# Mutating a minibinder against branched-chain-amino-acid aminotransferase-like protein 2

This site on branched-chain-amino-acid aminotransferase-like protein 2 posed a mixed chemical problem. Helices presented hydrophobic side chains beside glutamates, while neighbouring loops, rich in glycine and alanine, offered little side chain to grip and left backbone exposed. A binder had to cover nonpolar surface without stranding the polar groups within it.

Target sequence: MPALDPALYRDGVRLHLCGTRLAGQPQLAGIKHLNRLEQVLARAEWNDPAIAEGLLCDMHGNAVSATAANLFAVIDGVPVTPALERCGVAGVLRAELLEAFPRVAVRDLPLAECLAASELFLSSGVRGILPVQAVGDRVFVPGPVTRAMQAHWRGLGFPTEQA

Starting 66-residue minibinder: SYYDMIMEKLRELKRTPRSEVRERERLERLIILLVIQFLAHGGDPEQAEEILQYLKENGQIEIVFQ

All structures and outcomes here were computed, with each verdict resting on a prediction model's score for the interface and none on an experiment.

The binder initially laid its second helix across the site, from Arg22 and Arg26 at the target's glutamates to Ile36 and Gln37 at the target's Gly125–Val126 loop. Its C-terminal Gln66 lay against the target's Ala68, Ala69 and Val89. Each mutant was built from and compared with the incumbent, the best design up to that point. Mutations always refer to the binder.

## I36W

I36W reduced predicted binding. In the second helix, Ile36 had rested against the target's Gly125 and Val126, whereas tryptophan touched only Gly125. The rigid indole probably fitted this loop less closely than the compact, branched side chain did. Isoleucine stayed.

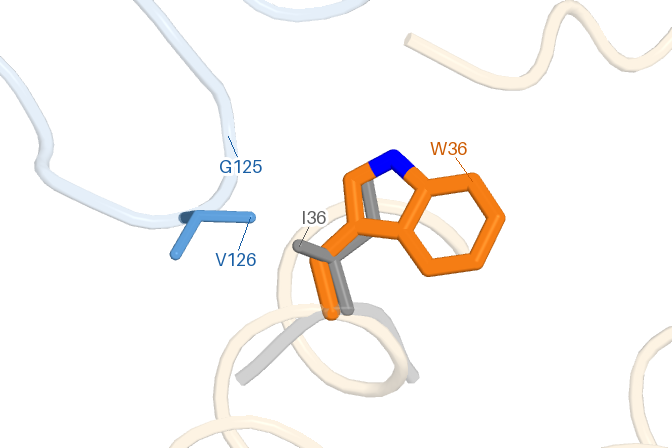
I36W beside target Gly125 and Val126, with the old side chain gray, the new one orange and target residues blue, as in all the close-ups. Only one of the repeated predictions is pictured each time, with dashes for its possible hydrogen bonds; only those that persist from model to model count as bonds in the text.

## Q37I/A40W

Q37I/A40W was far inferior by the score, and the model could not place it reliably. Gln37 had hydrogen-bonded to the target backbone at Gly125 and Val126 while lying against Trp153 and Phe158; Ala40 had touched the target's Met1. Isoleucine cannot make those side-chain bonds, and tryptophan added considerable bulk, so either could have been responsible.

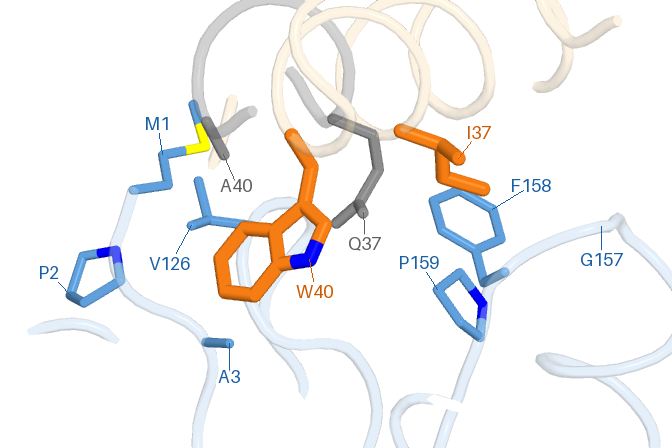
Q37I/A40W with target residues including Met1, Val126 and Phe158.

## L34F/Q37L

L34F/Q37L had a strongly negative predicted effect and yielded no dependable binding geometry. The pair enlarged Leu34, which had contacted the target's Phe158, and again removed the amide of Gln37. Leaving the target's loop backbone without a partner was a plausible cause, although the added ring could also have interfered.

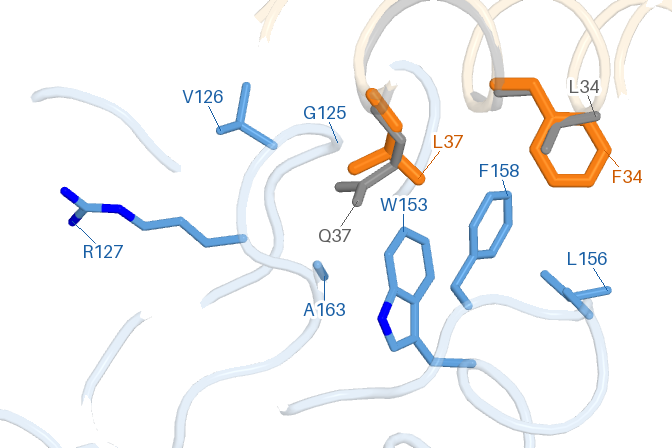
L34F/Q37L with target residues including Gly125, Val126, Trp153 and Phe158.

## V64N/Q66F

V64N/Q66F improved predicted binding and became the incumbent. In the C-terminal loop, Val64 had only grazed the target's Val89, Ala90 and Val92. Asn64 hydrogen-bonded to the backbone of Ala90 and Val92 and lay against Gly91. Phe66 kept glutamine's contacts with the target's Ala68, Ala69 and Val89 and added a main-chain hydrogen bond to Gly125. An amide for exposed backbone and a ring for small nonpolar residues both made chemical sense, but this mutant could not apportion the credit.

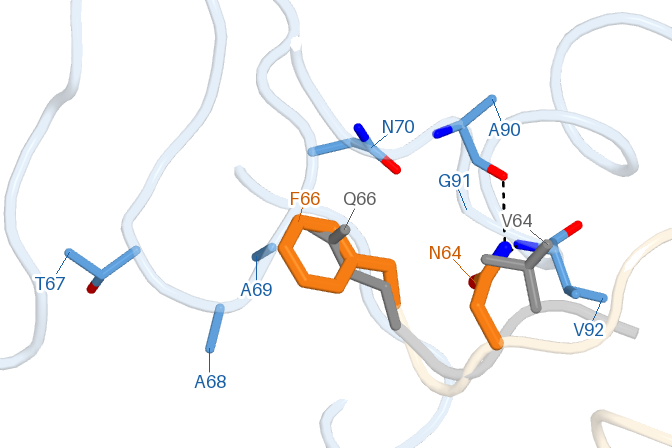
V64N/Q66F with target residues including Ala68, Ala69, Ala90, Gly91 and Val92.

## L33F

With L33F, predicted binding was greatly reduced. Leu33 had sat mid-interface against the target's Val92, Leu93 and Phe158, and phenylalanine reached Glu96 and Trp153 as well. However, binder Gln37 lost its bond to Val126, binder Tyr2 left Phe158, and the salt bridge to Glu96 passed from Arg26 to Arg29. Despite new contacts, including a main-chain bond from Asn64 to target Val92, the ring seemed to unsettle the surrounding fit.

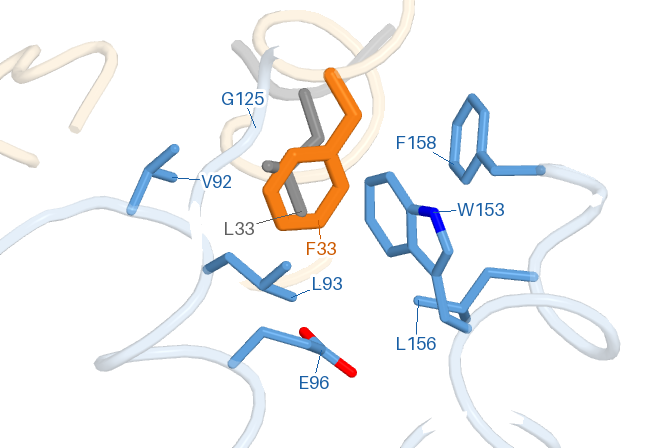
L33F among target residues including Val92, Leu93, Glu96, Trp153 and Phe158.

## I32V/L33N

I32V/L33N was much inferior by the score, with no trustworthy pose. Valine shortened a side chain that had touched the target's Val92, while asparagine put a polar group where Leu33 had met Val92, Leu93 and Phe158. The cost of burying an amide there was a likely explanation, though the two mutations were not separated.

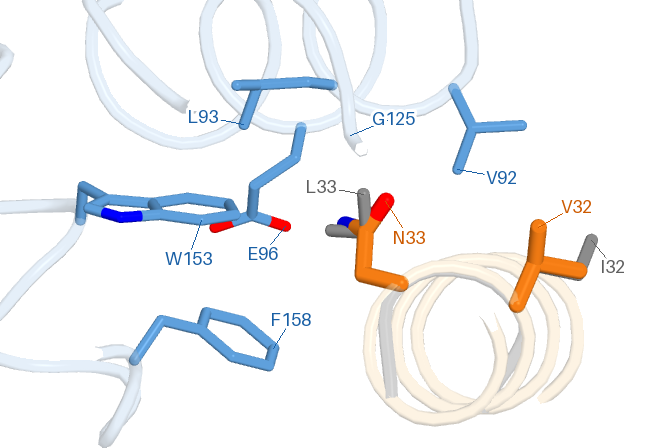
I32V/L33N laid onto the earlier design's pose, with target residues including Val92, Leu93 and Phe158.

## R29K/Q37M

The predicted effect of R29K/Q37M was strongly negative, and the binder's placement became uncertain. Lysine preserved the charge of Arg29, which had lain against the target's Val92 and Ala95, but not its broad guanidinium group. Methionine approximated the shape of Gln37 without its hydrogen bonding. Suspicion again fell on the missing amide, without clearing the lysine.

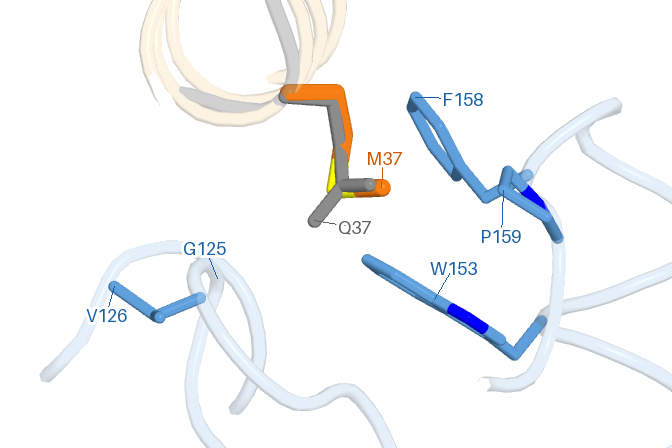
Q37M laid onto the earlier design's pose, with target residues including Gly125, Val126, Trp153 and Phe158.

## L30R

L30R was superior by the score and was carried forward alongside V64N/Q66F. Leu30, in the second helix, had contacted only the target's Leu156. Arginine retained that contact and formed a salt bridge with Glu96, which binder Arg26 gave up. The bridge therefore changed hands, and the benefit may have come from one side chain serving both surfaces, with an aliphatic stem for leucine and a charged tip for glutamate.

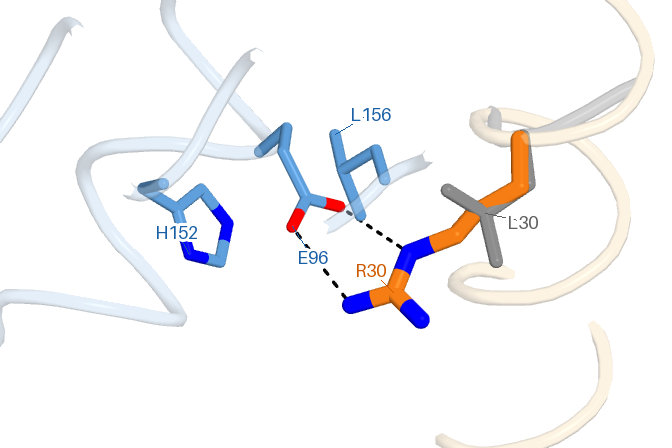
L30R with target Glu96, His152 and Leu156.

## I32M/A40H

I32M/A40H reduced predicted binding. Met32 still touched the target's Val92, and His40 reached Met1 and Val126, where alanine by now had no consistent contact. Binder Arg29 and Phe66 picked up contacts with Glu99 and Thr67, respectively. But the incumbent's two hydrogen bonds to the Val92 backbone, from Asn64 and the main chain of Phe66, both disappeared, possibly outweighing those additions.

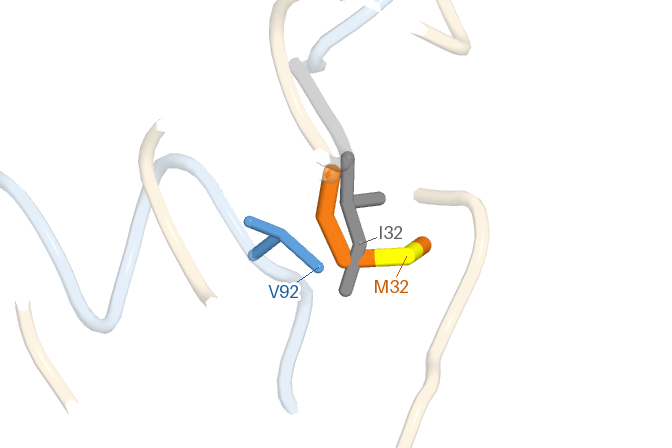
I32M beside target Val92.

## A40H

A40H alone left predicted binding essentially unchanged and was not adopted. Histidine touched the target's Val126, while binder Phe66 gained Thr67 and lost its main-chain bond to Val92. This peripheral helix position apparently tolerated a larger residue without profiting from it, which pointed to I32M as the liability in the preceding pair.

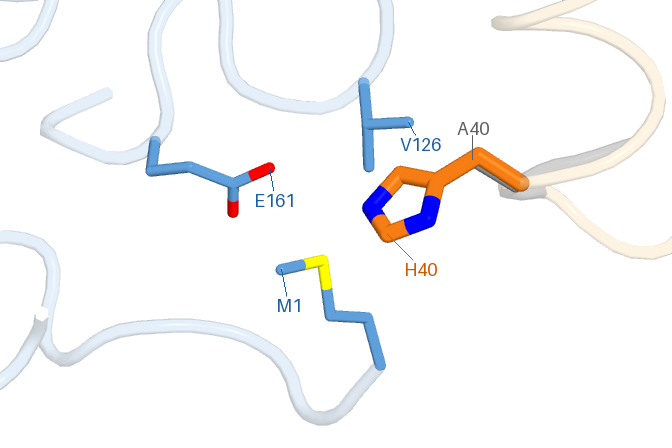
A40H with target Met1, Val126 and Glu161.

## R29Q/E62F

R29Q/E62F was far inferior by the score. In the incumbent, Arg29 lay along the target's Val92, Ala95 and Glu96 and formed a salt bridge with Glu99; the shorter, neutral glutamine kept only Val92. In the C-terminal loop, Glu62 had brushed Val92, and phenylalanine found no lasting partner. Binder Phe66 gained Thr67 and Gly91, but both hydrogen bonds to Val92 were lost. Removing the arginine plausibly mattered, although E62F could have contributed.

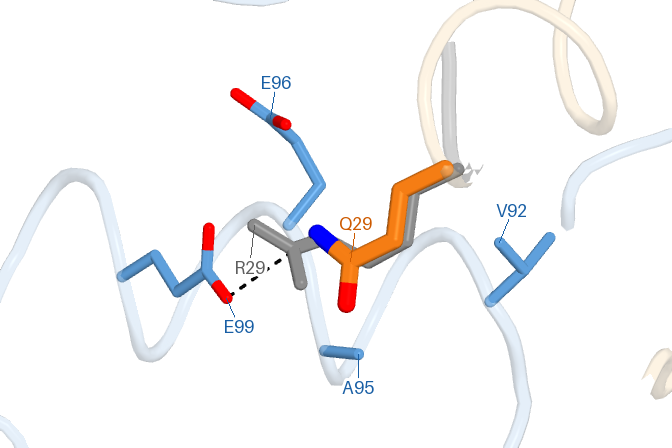
R29Q with target Val92, Ala95, Glu96 and Glu99.

## L34N/F65W

L34N/F65W had a negative predicted effect. Asn34 still met the target's Phe158, but offered it a polar group in place of leucine's hydrocarbon. Binder Phe65 had skimmed Ser124, Gly125 and Val126, whereas tryptophan skimmed only Gly125, and neighbouring Asn64 lost its bond to Val92. Either a poorer hydrophobic match or a disturbed tail could have accounted for the decline.

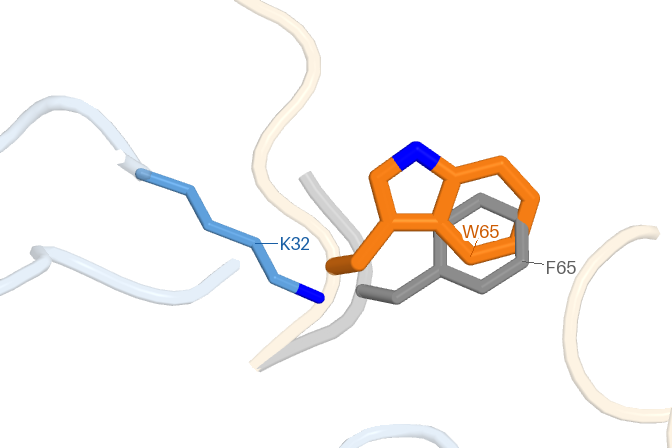
F65W with target Lys32.

## I36N/Q37W

Predicted binding was sharply reduced by I36N/Q37W. Asn36 hardly reached the target's Gly125 and no longer met Val126. Trp37 spread across Val126, Arg127, Trp153 and Phe158, but made neither of glutamine's bonds to the loop backbone. Elsewhere, binder Tyr2 left Phe158, while Leu33 gained Trp153 and Phe66 gained Gly91. The added coverage apparently could not replace what Ile36 and Gln37 had supplied together.

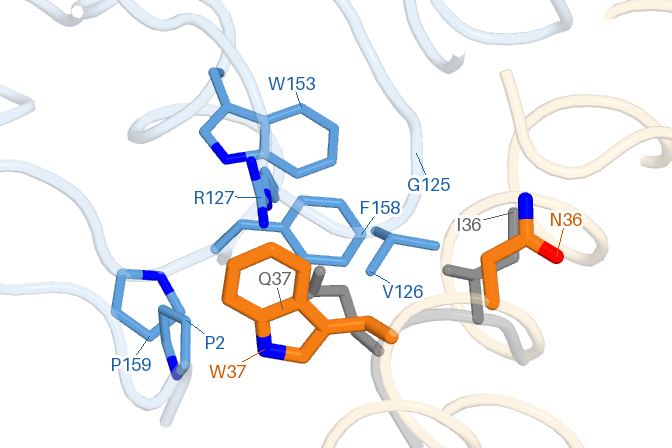
I36N/Q37W with target residues including Gly125, Val126, Arg127, Trp153 and Phe158.

## E8A

The predicted effect of E8A was neutral. Position 8 lay in the first helix, where neither glutamate nor alanine made sustained contact with the target, so its charge seemed to matter little to the interface. The incumbent kept Glu8.

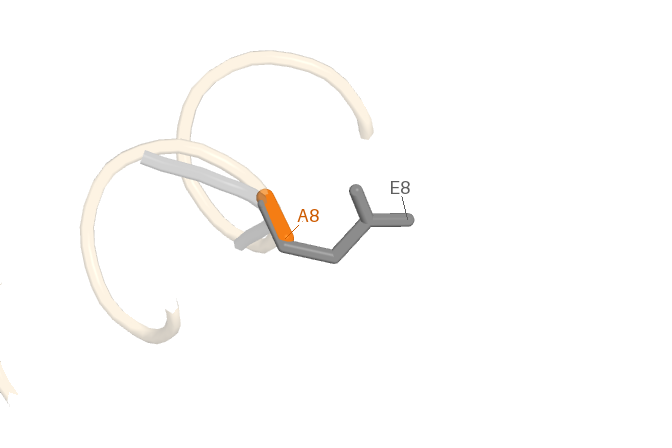
E8A, with no target residue close enough to be drawn.

## I32M

I32M alone was inferior by the score, supporting the earlier suspicion. Methionine contacted the target's Val92 as isoleucine had, yet binder Asn64 and Phe66 both lost their hydrogen bonds to that residue's backbone. The longer, unbranched side chain may have altered how helix and tail met around Val92.

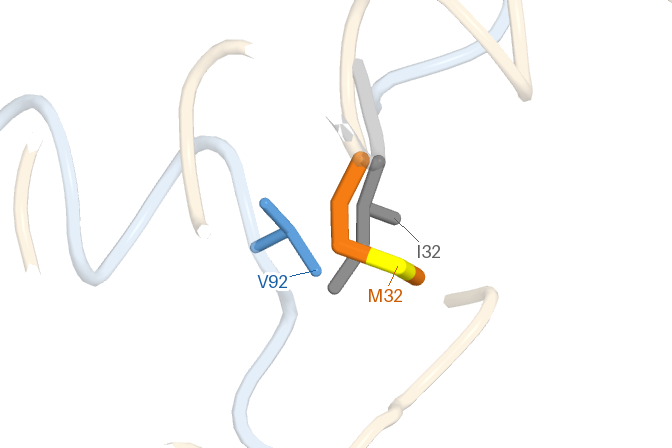
I32M as a single mutation, beside target Val92.

## F66A

F66A reduced predicted binding. Of the target residues that the terminal ring had covered, alanine kept Val89 and lost Ala68 and Ala69. The main-chain bonds from position 66 to Val92 and Gly125 also vanished, as did the bond from Asn64 to Val92. The ring probably helped hold the tail where its polar groups could pair with the target.

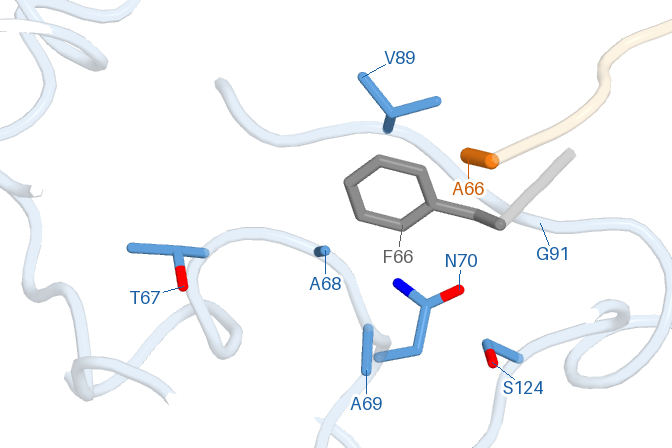
F66A with target residues including Ala68, Ala69 and Val89.

## I32F

I32F had a strongly negative predicted effect. Phenylalanine still touched the target's Val92, and contacts appeared between binder Arg29 and Glu99, Ile63 and Val92, and Phe66 and Thr67. As with methionine, both of the tail's hydrogen bonds to Val92 were lost. Crowding by the ring was plausible, though the contacts alone did not explain why the penalty was so much larger.

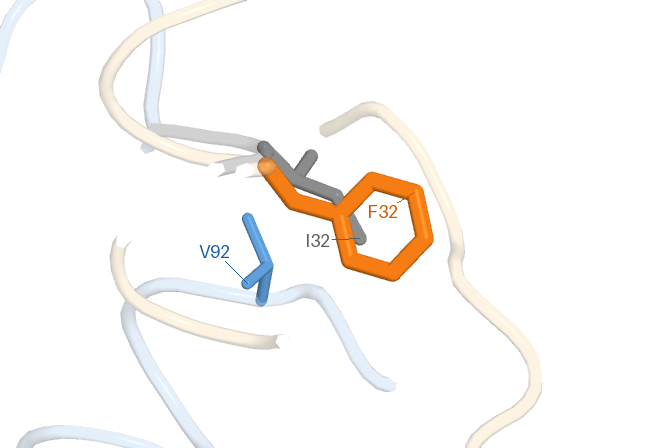
I32F beside target Val92.

## F66Q

F66Q, a return to the starting residue, was inferior by the score. Glutamine kept the contacts with the target's Ala68, Ala69 and Val89 and the main-chain bond to Val92, and even added a hydrogen bond to the Ala69 backbone. However, the bond to Gly125 was lost, along with that from binder Asn64 to Val92. This reversion showed that Phe66 contributed in its own right, perhaps by seating the tail more firmly than a flexible polar side chain could.

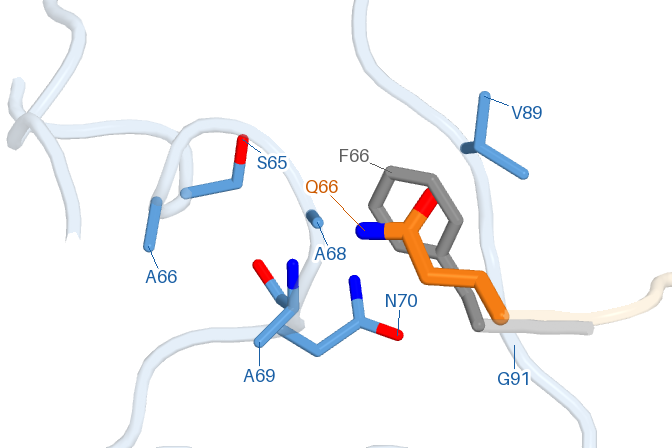
F66Q with target residues including Ala68, Ala69, Val89 and Gly91.

## What this target wants from a binder

The best design carried L30R/V64N/Q66F. It was far superior to the start by the score, and its interface was predicted with confidence.

Final sequence: SYYDMIMEKLRELKRTPRSEVRERERLERRIILLVIQFLAHGGDPEQAEEILQYLKENGQIEINFF

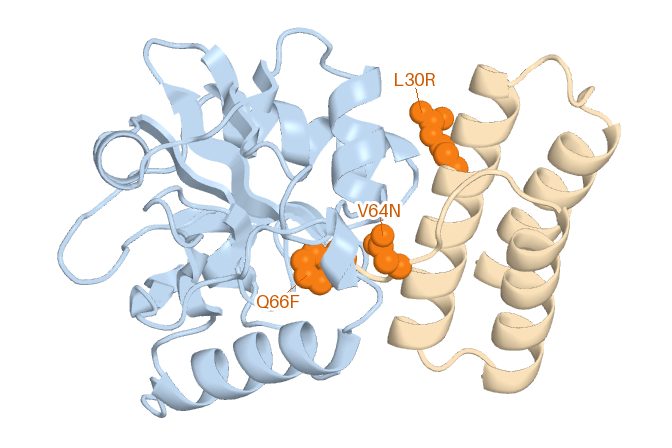
The whole final complex, with the target pale blue, the binder pale orange and the side chains that differ from the start as orange spheres.

The predictions favored moderately sized aliphatic residues along the binder's second helix: Ile32 against the target's Val92, Leu33 against Val92, Leu93 and Phe158, and Ile36 against Gly125 and Val126. Leu34 and Tyr2 also covered Phe158, though their individual worth was not established.

Around this core, the model preferred polar groups matched to specific partners. Binder Arg30 paired with Glu96 while covering Leu156, and Arg29 paired with Glu99. Gln37 bonded to the Gly125–Val126 backbone, and every mutant replacing it fared far worse, although each carried a second mutation. In the tail, the favored combination was an aromatic Phe66 over the target's Ala68, Ala69 and Val89 with an Asn64 amide at the Ala90 and Val92 backbone; the asparagine's separate contribution remained untested.

The predictions argued against aromatic bulk at binder positions 32, 33 and 36, methionine at 32, and alanine or glutamine at 66. Less directly, they discouraged polar residues in the core and the loss of Arg29 or Gln37. Positions 8 and 40 tolerated the single mutations tried. Extra contacts tended not to help when they came at the expense of hydrogen bonds to the target's exposed backbone.